# Reshaping a minibinder for a DUF433 protein

A tyrosine sits on a helix of the DUF433 domain-containing protein from Salinibacter ruber, in a site that mixes nonpolar and charged side chains. A helical minibinder of 93 residues is modelled against it. All structures and binding effects here are computed estimates that await experimental confirmation.

Target: MELSRMGFVHVLQTDVESKRSVLMDIQWKDHIESSPEVLKGKPRVKGTRIPVSLILGYLASGSSPDEIIKEFPDLTAKDISACLVYARDLSDFEVAA

Starting binder: RSSRAERLLRRLRRLRESNDPRITKVLDNAIEVVEKLADEDADDDEIIDELAAMIVALKIAFRANGDDGEENEDLFAVFEALKELFRELESDS

Predicted structure:
């Protein structure tokens, strides 16, 4: 009984942390990459040299995803959503400055 | 790639002579960035990064100043030219 209850609590905590980590990695890591040799390590949309910061700047200016794709046709709506998830993860990072 | 940068430089320098003080500083900055690209030893990734930053800055400025962006055809032409150059560079890899 006690082992089942302790295992249940541990599984729930591990399950939540595992799901959150997997969802964040899979959603944006499928679309965004960084490497020190490209754009000095700044994150970019996979297969392009379009930095995430450009896309986030457009969104911040009020551009819709459709407007962004019209201006940068190599992008997909999922690429743009991945940039927002990436930014959300950075803002959700708990190491306070 | 060099010849595209040289065409853009000629266009920017012509626009620079328009004497609109609101765009003079922006044009000087744009010319400086594109001159780096015309250098045969240019690091394309550095230029792409600088172009992206300028494009975003202009996009934000147009939205913040609405009427100024619509009334300044020269600045909009610079914006479109920088986007064209950016797309050529980022897709040429």
């Amino acid at each position: 009984m006690e082992l089942s209850r302790m295992g249940f609590v541990h599984v729930l905590q591990t399950d939540v942390e595992s799901k959150r980590s997997v969802l964040m990695d899979i959603q944006w890591k499928d679309h965004i990459e960084s490497s020190p040799e490209v754009l000095k390590g700044k994150p970019r949309v996979k297969g392009t040299r379009i930095p995430v910061s450009l896309i986030l700047g457009y969104l911040a200016s009020g551009s819709s995803p459709d407007e962004i794709i019209k201006e940068f046709p190599d992008l997909t709506a999922k690429d743009i959503s991945a940039c927002l998830v990436y930014a959300r993860d950075l803002s959700d990072f708990e190491v306070a400055a | 790639r060099s010849s595209r940068a040289e065409r853009l430089l000629r266009r920017l320098r012509r626009l620079r002579e328009s004497n609109d003080p609101r765009i003079t500083k922006v044009l000087d900055n744009a010319i400086e960035v594109v001159e780096k690209l015309a250098d045969e030893d240019a690091d394309d990734d550095e230029i792409i990064d600088e172009l992206a930053a300028m494009i975003v800055a202009l996009k934000i400025a147009f939205r913040a100043n609405g009427d100024d962006g619509e009334e300044n055809e020269d600045l909009f032409a610079v914006f479109e030219a920088l986007k064209e150059l950016f797309r050529e560079l980022e897709s040429d890899s």

Changes always refer to binder residues. Each mutant is made from, and compared with, the best design so far, called the reference.

## Mutant 1

Problem: Binder I55 and K59, on helix 3, rest against target Y58, and K59 pairs with target E71. Binder E46 and F79 only graze the target. Does the E46->D, I55->N, K59->D, F79->I mutant lose predicted affinity?

Solution: Yes, much predicted affinity is lost, and no reliable complex emerges. Aspartate facing target E71 may be repelled, while asparagine offers the tyrosine less nonpolar surface.

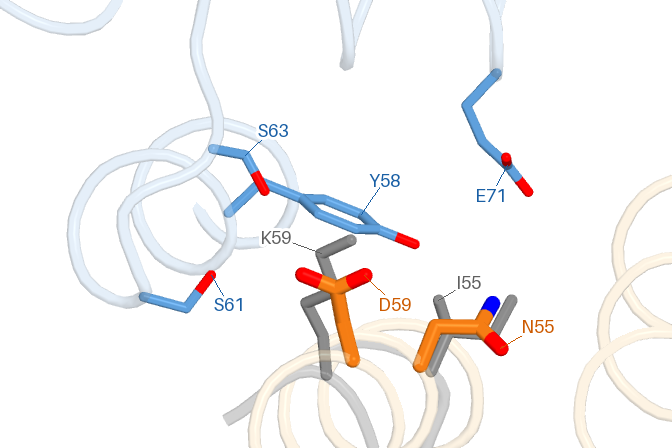
K59->D and I55->N near target Y58 and E71, with old side chains gray, new ones orange and target residues blue. Throughout, dashed lines are the polar contacts of just the one model drawn; some don't hold up in repeat predictions, and the text doesn't count them.

## Mutant 2

Problem: On helix 3, A52 sits against target P51 and L54, and V56 against target L54, G57 and Y58. Consider A52->L with V56->I. Do they raise, lower or preserve binding?

Solution: They lower predicted binding sharply, leaving the binder's placement uncertain. Both add bulk, suggesting that this patch has little spare room.

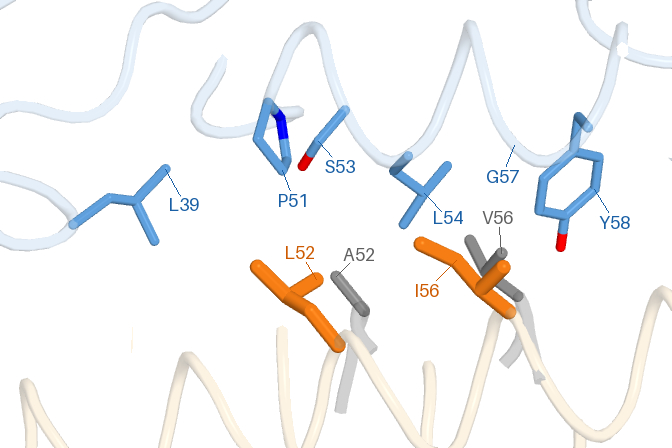
A52->L and V56->I near target P51, L54, G57 and Y58.

## Mutant 3

Problem: Binder K59 touches target Y58 and E71, while loop residue S91 brushes target D74. Does the binder bind better with K59->V and S91->N?

Solution: No, it is predicted to bind worse. Valine still meets the tyrosine but cannot form lysine's salt bridge. That may contribute, since position 91 stays marginal.

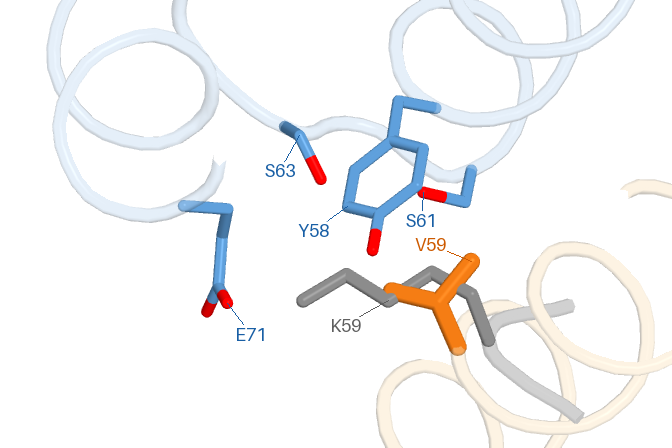
K59->V near target Y58 and E71.

## Mutant 4

Problem: Binder D49 and R63 form salt bridges with target K42 and E67, respectively. Binder F79 is peripheral, and E90 lies near the like-charged target D74. What would you expect from D49->V, R63->N, F79->I and E90->R?

Solution: Expect roughly unchanged binding, so the reference stays. Binder R90 pairs with target D74, and binder D43 with target K40, but the bridges from positions 49, 59 and 63 vanish. Gains and losses may cancel.

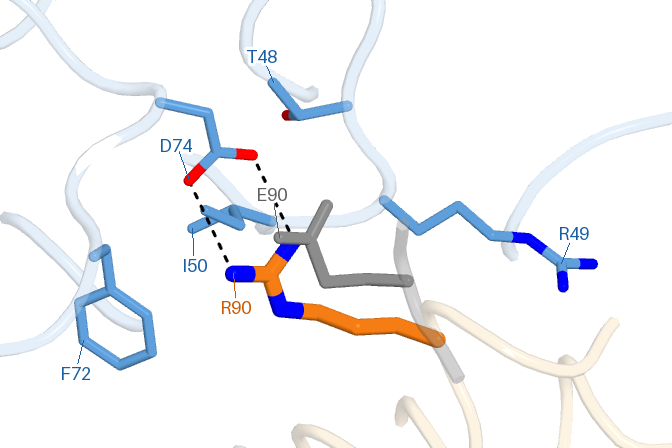
E90->R near target R49, I50 and D74.

## Mutant 5

Problem: Binder I55 leans on target Y58, the backbone of L89 hydrogen-bonds to target R49, and binder F79 and S93 make glancing contacts. Does the I55->F, F79->L, L89->I, S93->D mutant lose affinity?

Solution: Yes, predicted affinity is lost. F55 reaches target L54, Y58 and F72, but binder F86 leaves target P51 and L54, and the backbone bond disappears. The new ring may displace the existing one.

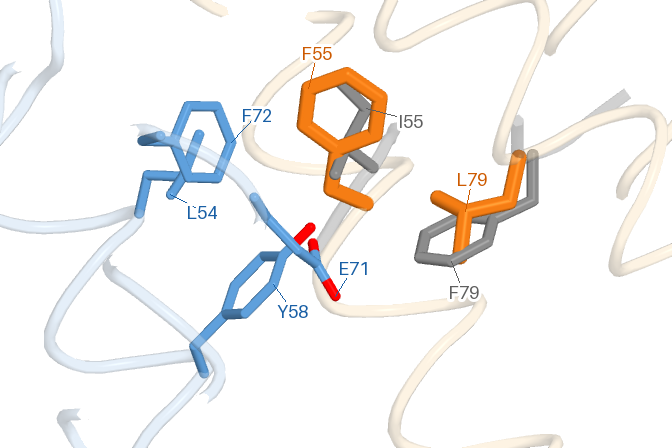
I55->F and F79->L near target L54, Y58, E71 and F72.

## Mutant 6

Problem: Binder A52 nestles against target P51 and L54, and L89, on helix 5, bonds through its backbone to target R49. Consider A52->L with L89->Q. Is binding raised, lowered or preserved?

Solution: Predicted binding is greatly lowered, with no convincing bound arrangement. Both mutants containing A52->L fare this way, which points to crowding there, though neither isolates it.

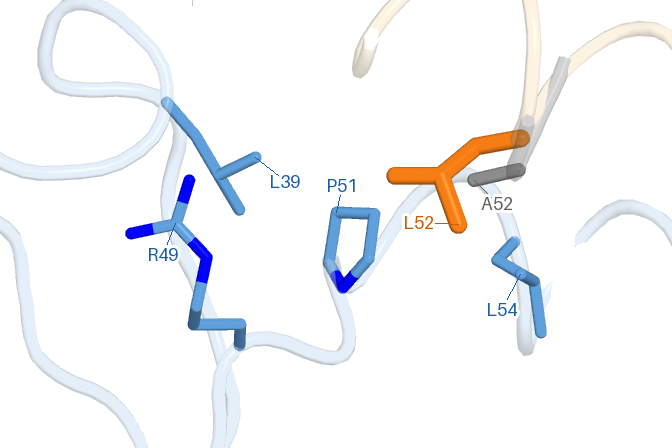
A52->L near target L39, P51 and L54.

## Mutant 7

Problem: Binder A38, on helix 2, has no lasting target contact, while I55 lies against target Y58. Does the binder bind better with A38->L and I55->L?

Solution: Yes, it is predicted to bind better, and both changes enter the reference. L55 only skims target L54 and Y58, and L38 stays off the interface, so contacts do not explain the gain. Leucine suits helices better than isoleucine does, which might help.

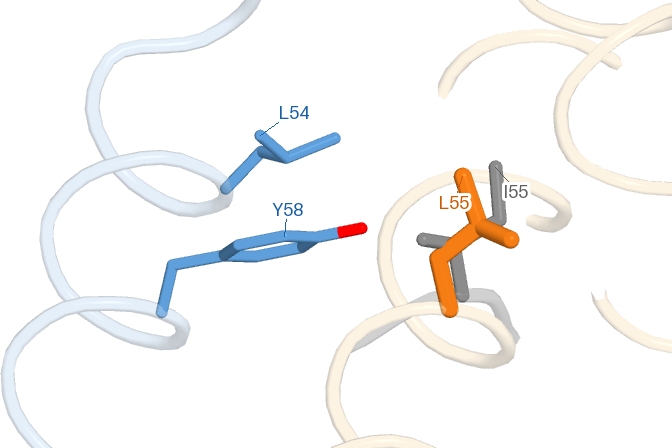
I55->L near target L54 and Y58.

## Mutant 8

Problem: Binder L55 skims target L54 and Y58. On helix 5, E90 lies along target R49 and I50 and hydrogen-bonds to that arginine's backbone. What would you expect from L55->I and E90->M?

Solution: Expect weaker binding. I55 regains the tyrosine and M90 keeps its packing, but the hydrogen bond goes, and binder F86 and R87 lose contacts. Either change could be unseating helix 5.

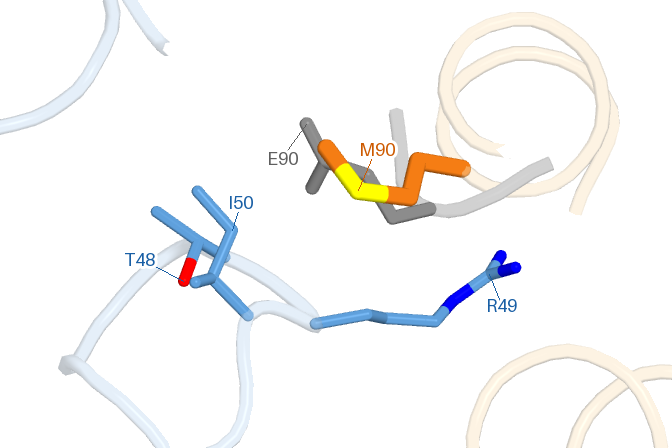
E90->M near target T48, R49 and I50.

## Mutant 9

Problem: Binder I60 and R63 touch target S61, while loop residue D41 is off the interface. On helix 5, K83 meets target F72 and pairs with target E71. Does the D41->N, I60->S, R63->K, K83->R mutant lose affinity?

Solution: No, it gains predicted affinity and becomes the reference. K63 forms a salt bridge with target E67, R83 trades its bridge for a hydrogen bond to the backbone of target E71, and S60 makes lighter contact. The new polar links plausibly help, though no change is isolated.

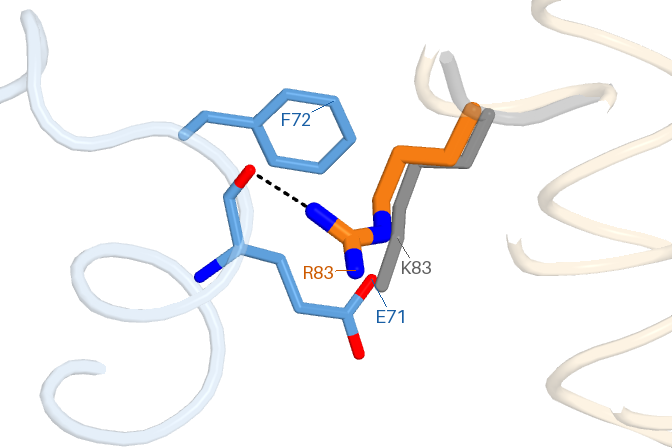
K83->R near target E71 and F72.

## Mutant 10

Problem: Binder K59 pairs with target E71. Binder E90 hydrogen-bonds to target R49, which L89 brushes, and S91 has no regular partner. Consider K59->V, L89->R, E90->M and S91->A. Do they raise, lower or preserve binding?

Solution: They lower predicted binding. V59 and M90 retain packing but lose their polar links, and binder R83 loses its hydrogen bond. Together these losses probably outweigh a new bridge from binder D44 to target R49.

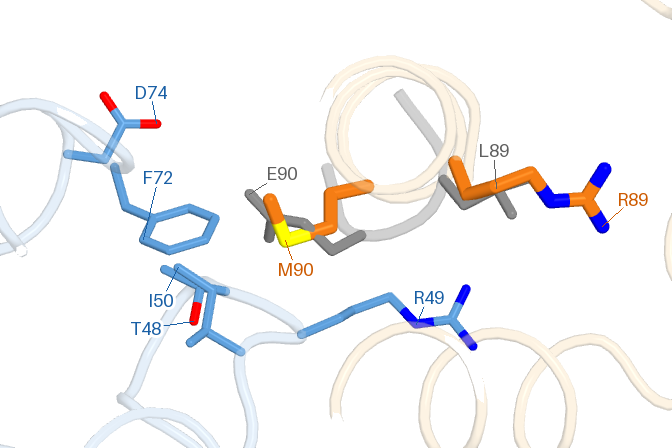
E90->M and L89->R near target R49, I50 and D74.

## Mutant 11

Problem: Binder K63 pairs with target E67. Along helix 5, R83 and R87 cover target E71 to P73, and E90 meets target R49 and I50. Does the binder bind better with K63->T, R83->Y, R87->F and E90->W?

Solution: No, predicted binding is far worse, with no dependable docking. Rigid rings may fit poorly where flexible, charged chains lie, and threonine cannot form a salt bridge.

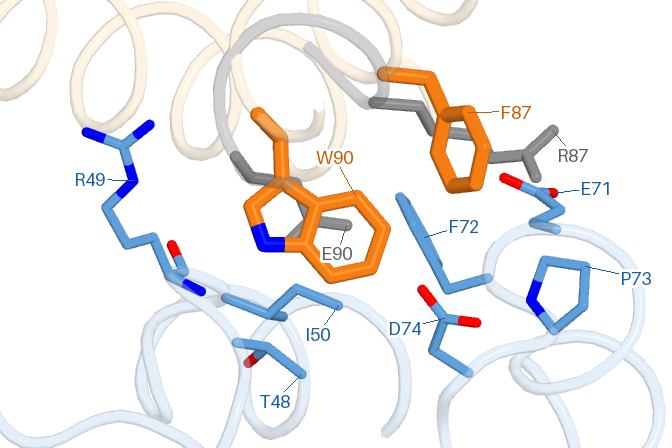
E90->W and R87->F, overlaid on the reference pose, near target R49, I50, F72 and P73.

## Mutant 12

Problem: Binder V56 touches target L54, G57 and Y58, S60 grazes target S61, F79 meets target E71, and E90 lies along target R49 and I50. What would you expect from V56->I, S60->D, F79->L and E90->D?

Solution: Expect much weaker binding. D60 gains a hydrogen bond to target S61, but I56 loses the tyrosine, and L79 and D90 lose their packing. Binder A52 also leaves target P51, and K63 loses its bridge. Extra bulk at 56 may shift helix 3.

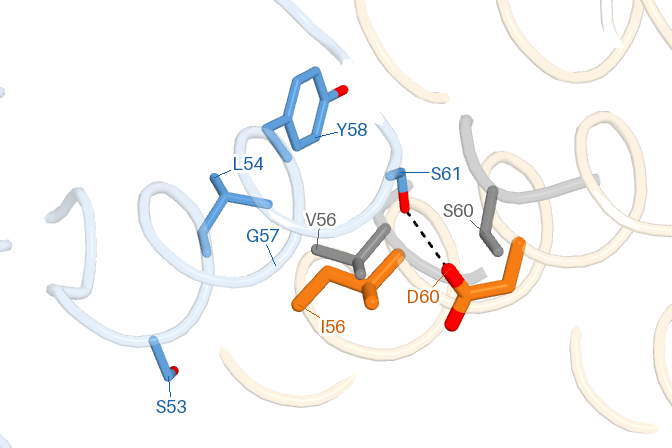
V56->I and S60->D near target L54, G57, Y58 and S61.

## Mutant 13

Problem: Binder L8 and F62 are off the interface, L55 lightly touches it, and E90 bonds to the backbone of target R49. Does the L8->I, L55->I, F62->I, E90->R mutant lose affinity?

Solution: Yes, predicted affinity falls steeply. R90 exchanges that bond for a bridge to target D74, while binder K63 loses its own bridge. Since mutant 4 tolerates E90->R, the isoleucines are likelier causes, perhaps by disturbing the binder's fold.

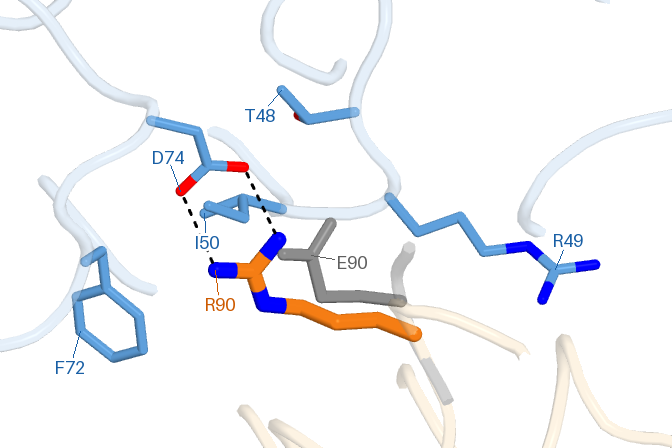
E90->R near target R49, I50 and D74.

## Mutant 14

Problem: Binder K59 contacts target Y58 and E71, and L89 brushes target R49. Consider K59->R with L89->F. Is binding raised, lowered or preserved?

Solution: Predicted binding is greatly lowered. R59 keeps lysine's contacts, and the F89 backbone bonds to target R49, but that arginine loses its bridge to binder D45 and its hydrogen bond to binder E90. This rearrangement may be the cost, though either change could cause it.

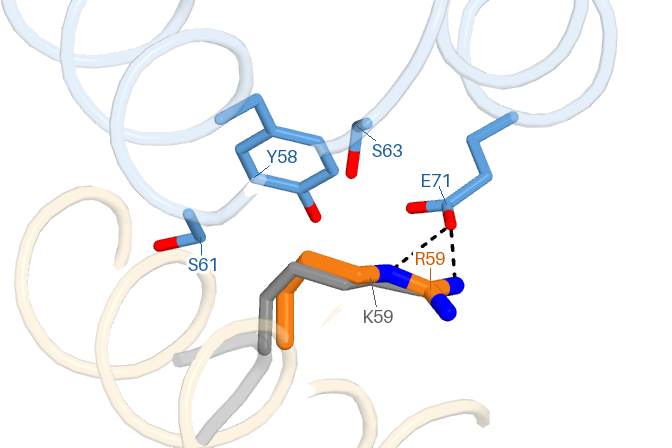
K59->R near target Y58 and E71.

## Mutant 15

Problem: Binder R87 rests on target F72 and P73, and E90 hydrogen-bonds to target R49. Does the binder bind better with R87->K and E90->L?

Solution: No, it is predicted to bind worse. K87 bonds to the backbone of target E71 but leaves the proline, and L90 packs without a hydrogen bond. Binder A52, R83 and F86 also lose contacts, suggesting a looser fit overall.

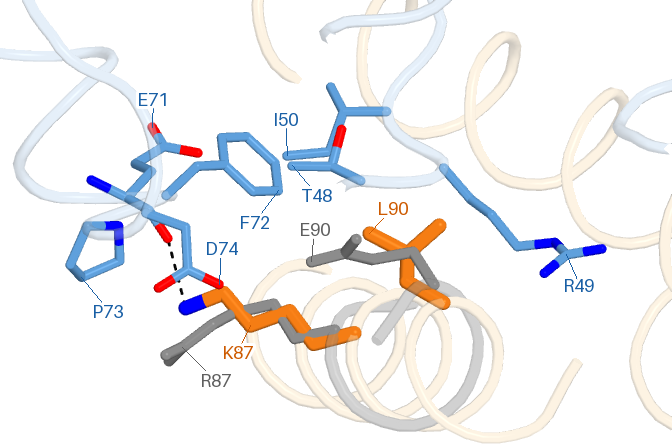
E90->L and R87->K near target R49, I50, E71 and F72.

## Mutant 16

Problem: On helix 5, F86 sits among target I50, P51, L54 and F72, with binder L55 at the edge of that patch. What would you expect from L55->E and F86->I?

Solution: Expect far weaker binding, with no well-defined complex. Isoleucine probably cannot span the patch as the ring does, and glutamate brings a charge to nonpolar surroundings.

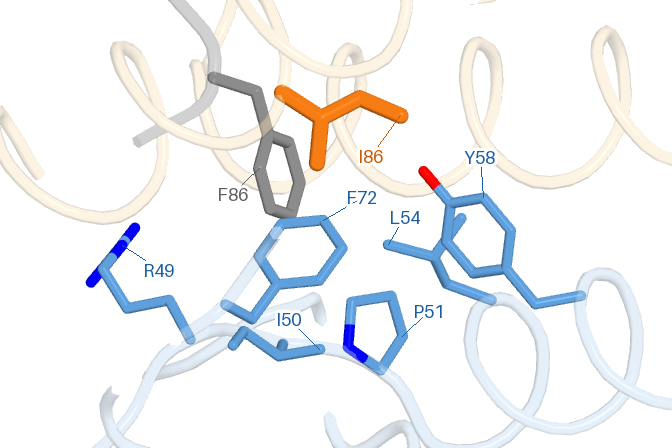
F86->I near target I50, P51, L54 and F72.

## Mutant 17

Problem: Binder R87 covers target F72 and P73, and E90 meets target R49 and I50. Binder T24 and S91 have no lasting target contacts. Does the T24->A, R87->L, E90->A, S91->A mutant lose affinity?

Solution: No, predicted affinity is roughly preserved, and the reference stays. L87 keeps arginine's packing, and A90 bonds to target R49 backbone to backbone. Those interactions seem to matter more than either original charge.

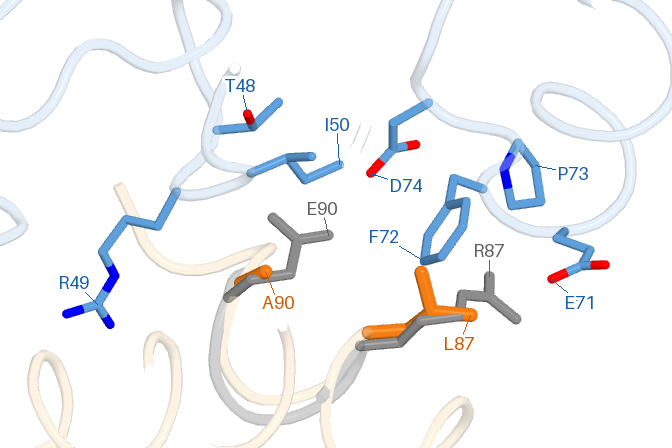
E90->A and R87->L near target R49, F72 and P73.

## Mutant 18

Problem: Binder D43, in a loop, pairs with target K40, and K59 with target E71. Binder L55 and S93 touch the target lightly. Consider D43->E, L55->K, K59->A and S93->V. Do they raise, lower or preserve binding?

Solution: They lower predicted binding severely, and the binder cannot be placed reliably. A charge beside target L54, Y58 and F72 is probably costly, and alanine at 59 lacks lysine's reach and charge.

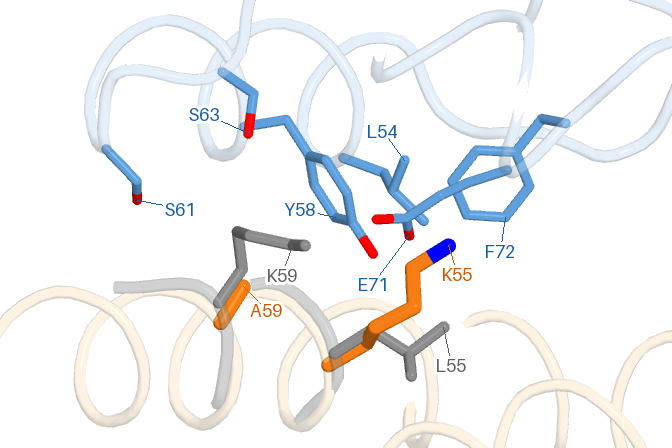
L55->K and K59->A, overlaid on the reference pose, near target L54, Y58, E71 and F72.

## Mutant 19

Problem: Binder I48 touches target L39 and R49, V56 and F86 both meet target L54 and its neighbours, and D92 grazes target R49. Does the binder bind better with I48->Y, V56->Y, F86->Q and D92->E?

Solution: No, predicted binding is far worse, and no trustworthy complex forms. The new tyrosines may overcrowd the face of helix 3, while glutamine removes a central nonpolar ring.

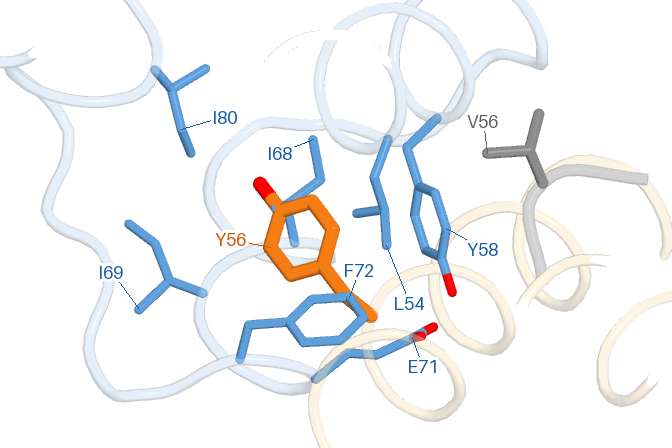
V56->Y, overlaid on the reference pose, near target L54, Y58 and F72.

## What this target wants

The best design overall is mutant 9, carrying A38->L, D41->N, I55->L, I60->S, R63->K and K83->R.

Final binder: RSSRAERLLRRLRRLRESNDPRITKVLDNAIEVVEKLLDENADDDEIIDELAAMLVALKSAFKANGDDGEENEDLFAVFEALRELFRELESDS

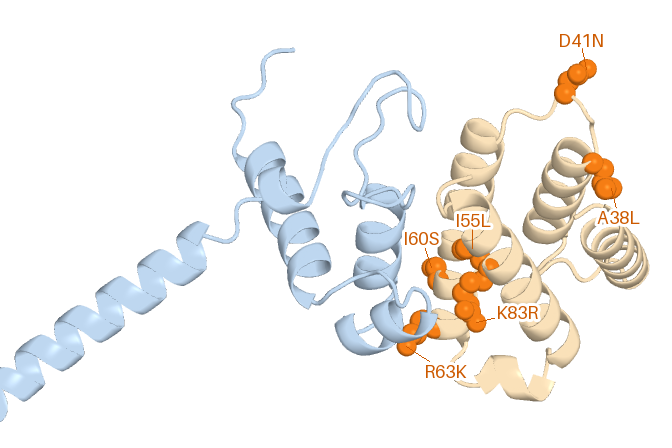
The final complex, with the target pale blue, the binder pale orange and side chains that differ from the start as orange spheres.

The predictions favor a closely fitted nonpolar centre on binder helices 3 and 5, although combined changes make each preference an inference. Small A52 and V56 fit against target P51, L54, G57 and Y58, aromatic F86 spans target I50, P51, L54 and F72, and I48 covers target L39 and R49. Leucine fares best at binder position 55.

Around that centre, they favor acidic D43 and D45 facing target K40 and R49, lysines at 59 and 63 facing target E71 and E67, and R83 reaching the backbone of target E71. Binder position 87 suits a side chain that covers target F72 and P73, whether arginine or leucine. Position 90 does well when it both packs against target R49 and hydrogen-bonds to its backbone, as glutamate and alanine do.

The predictions argue against enlarging binder positions 52 or 56, placing polar or charged groups at 55, replacing K59 or F86, and loading helix 5 with more aromatic rings.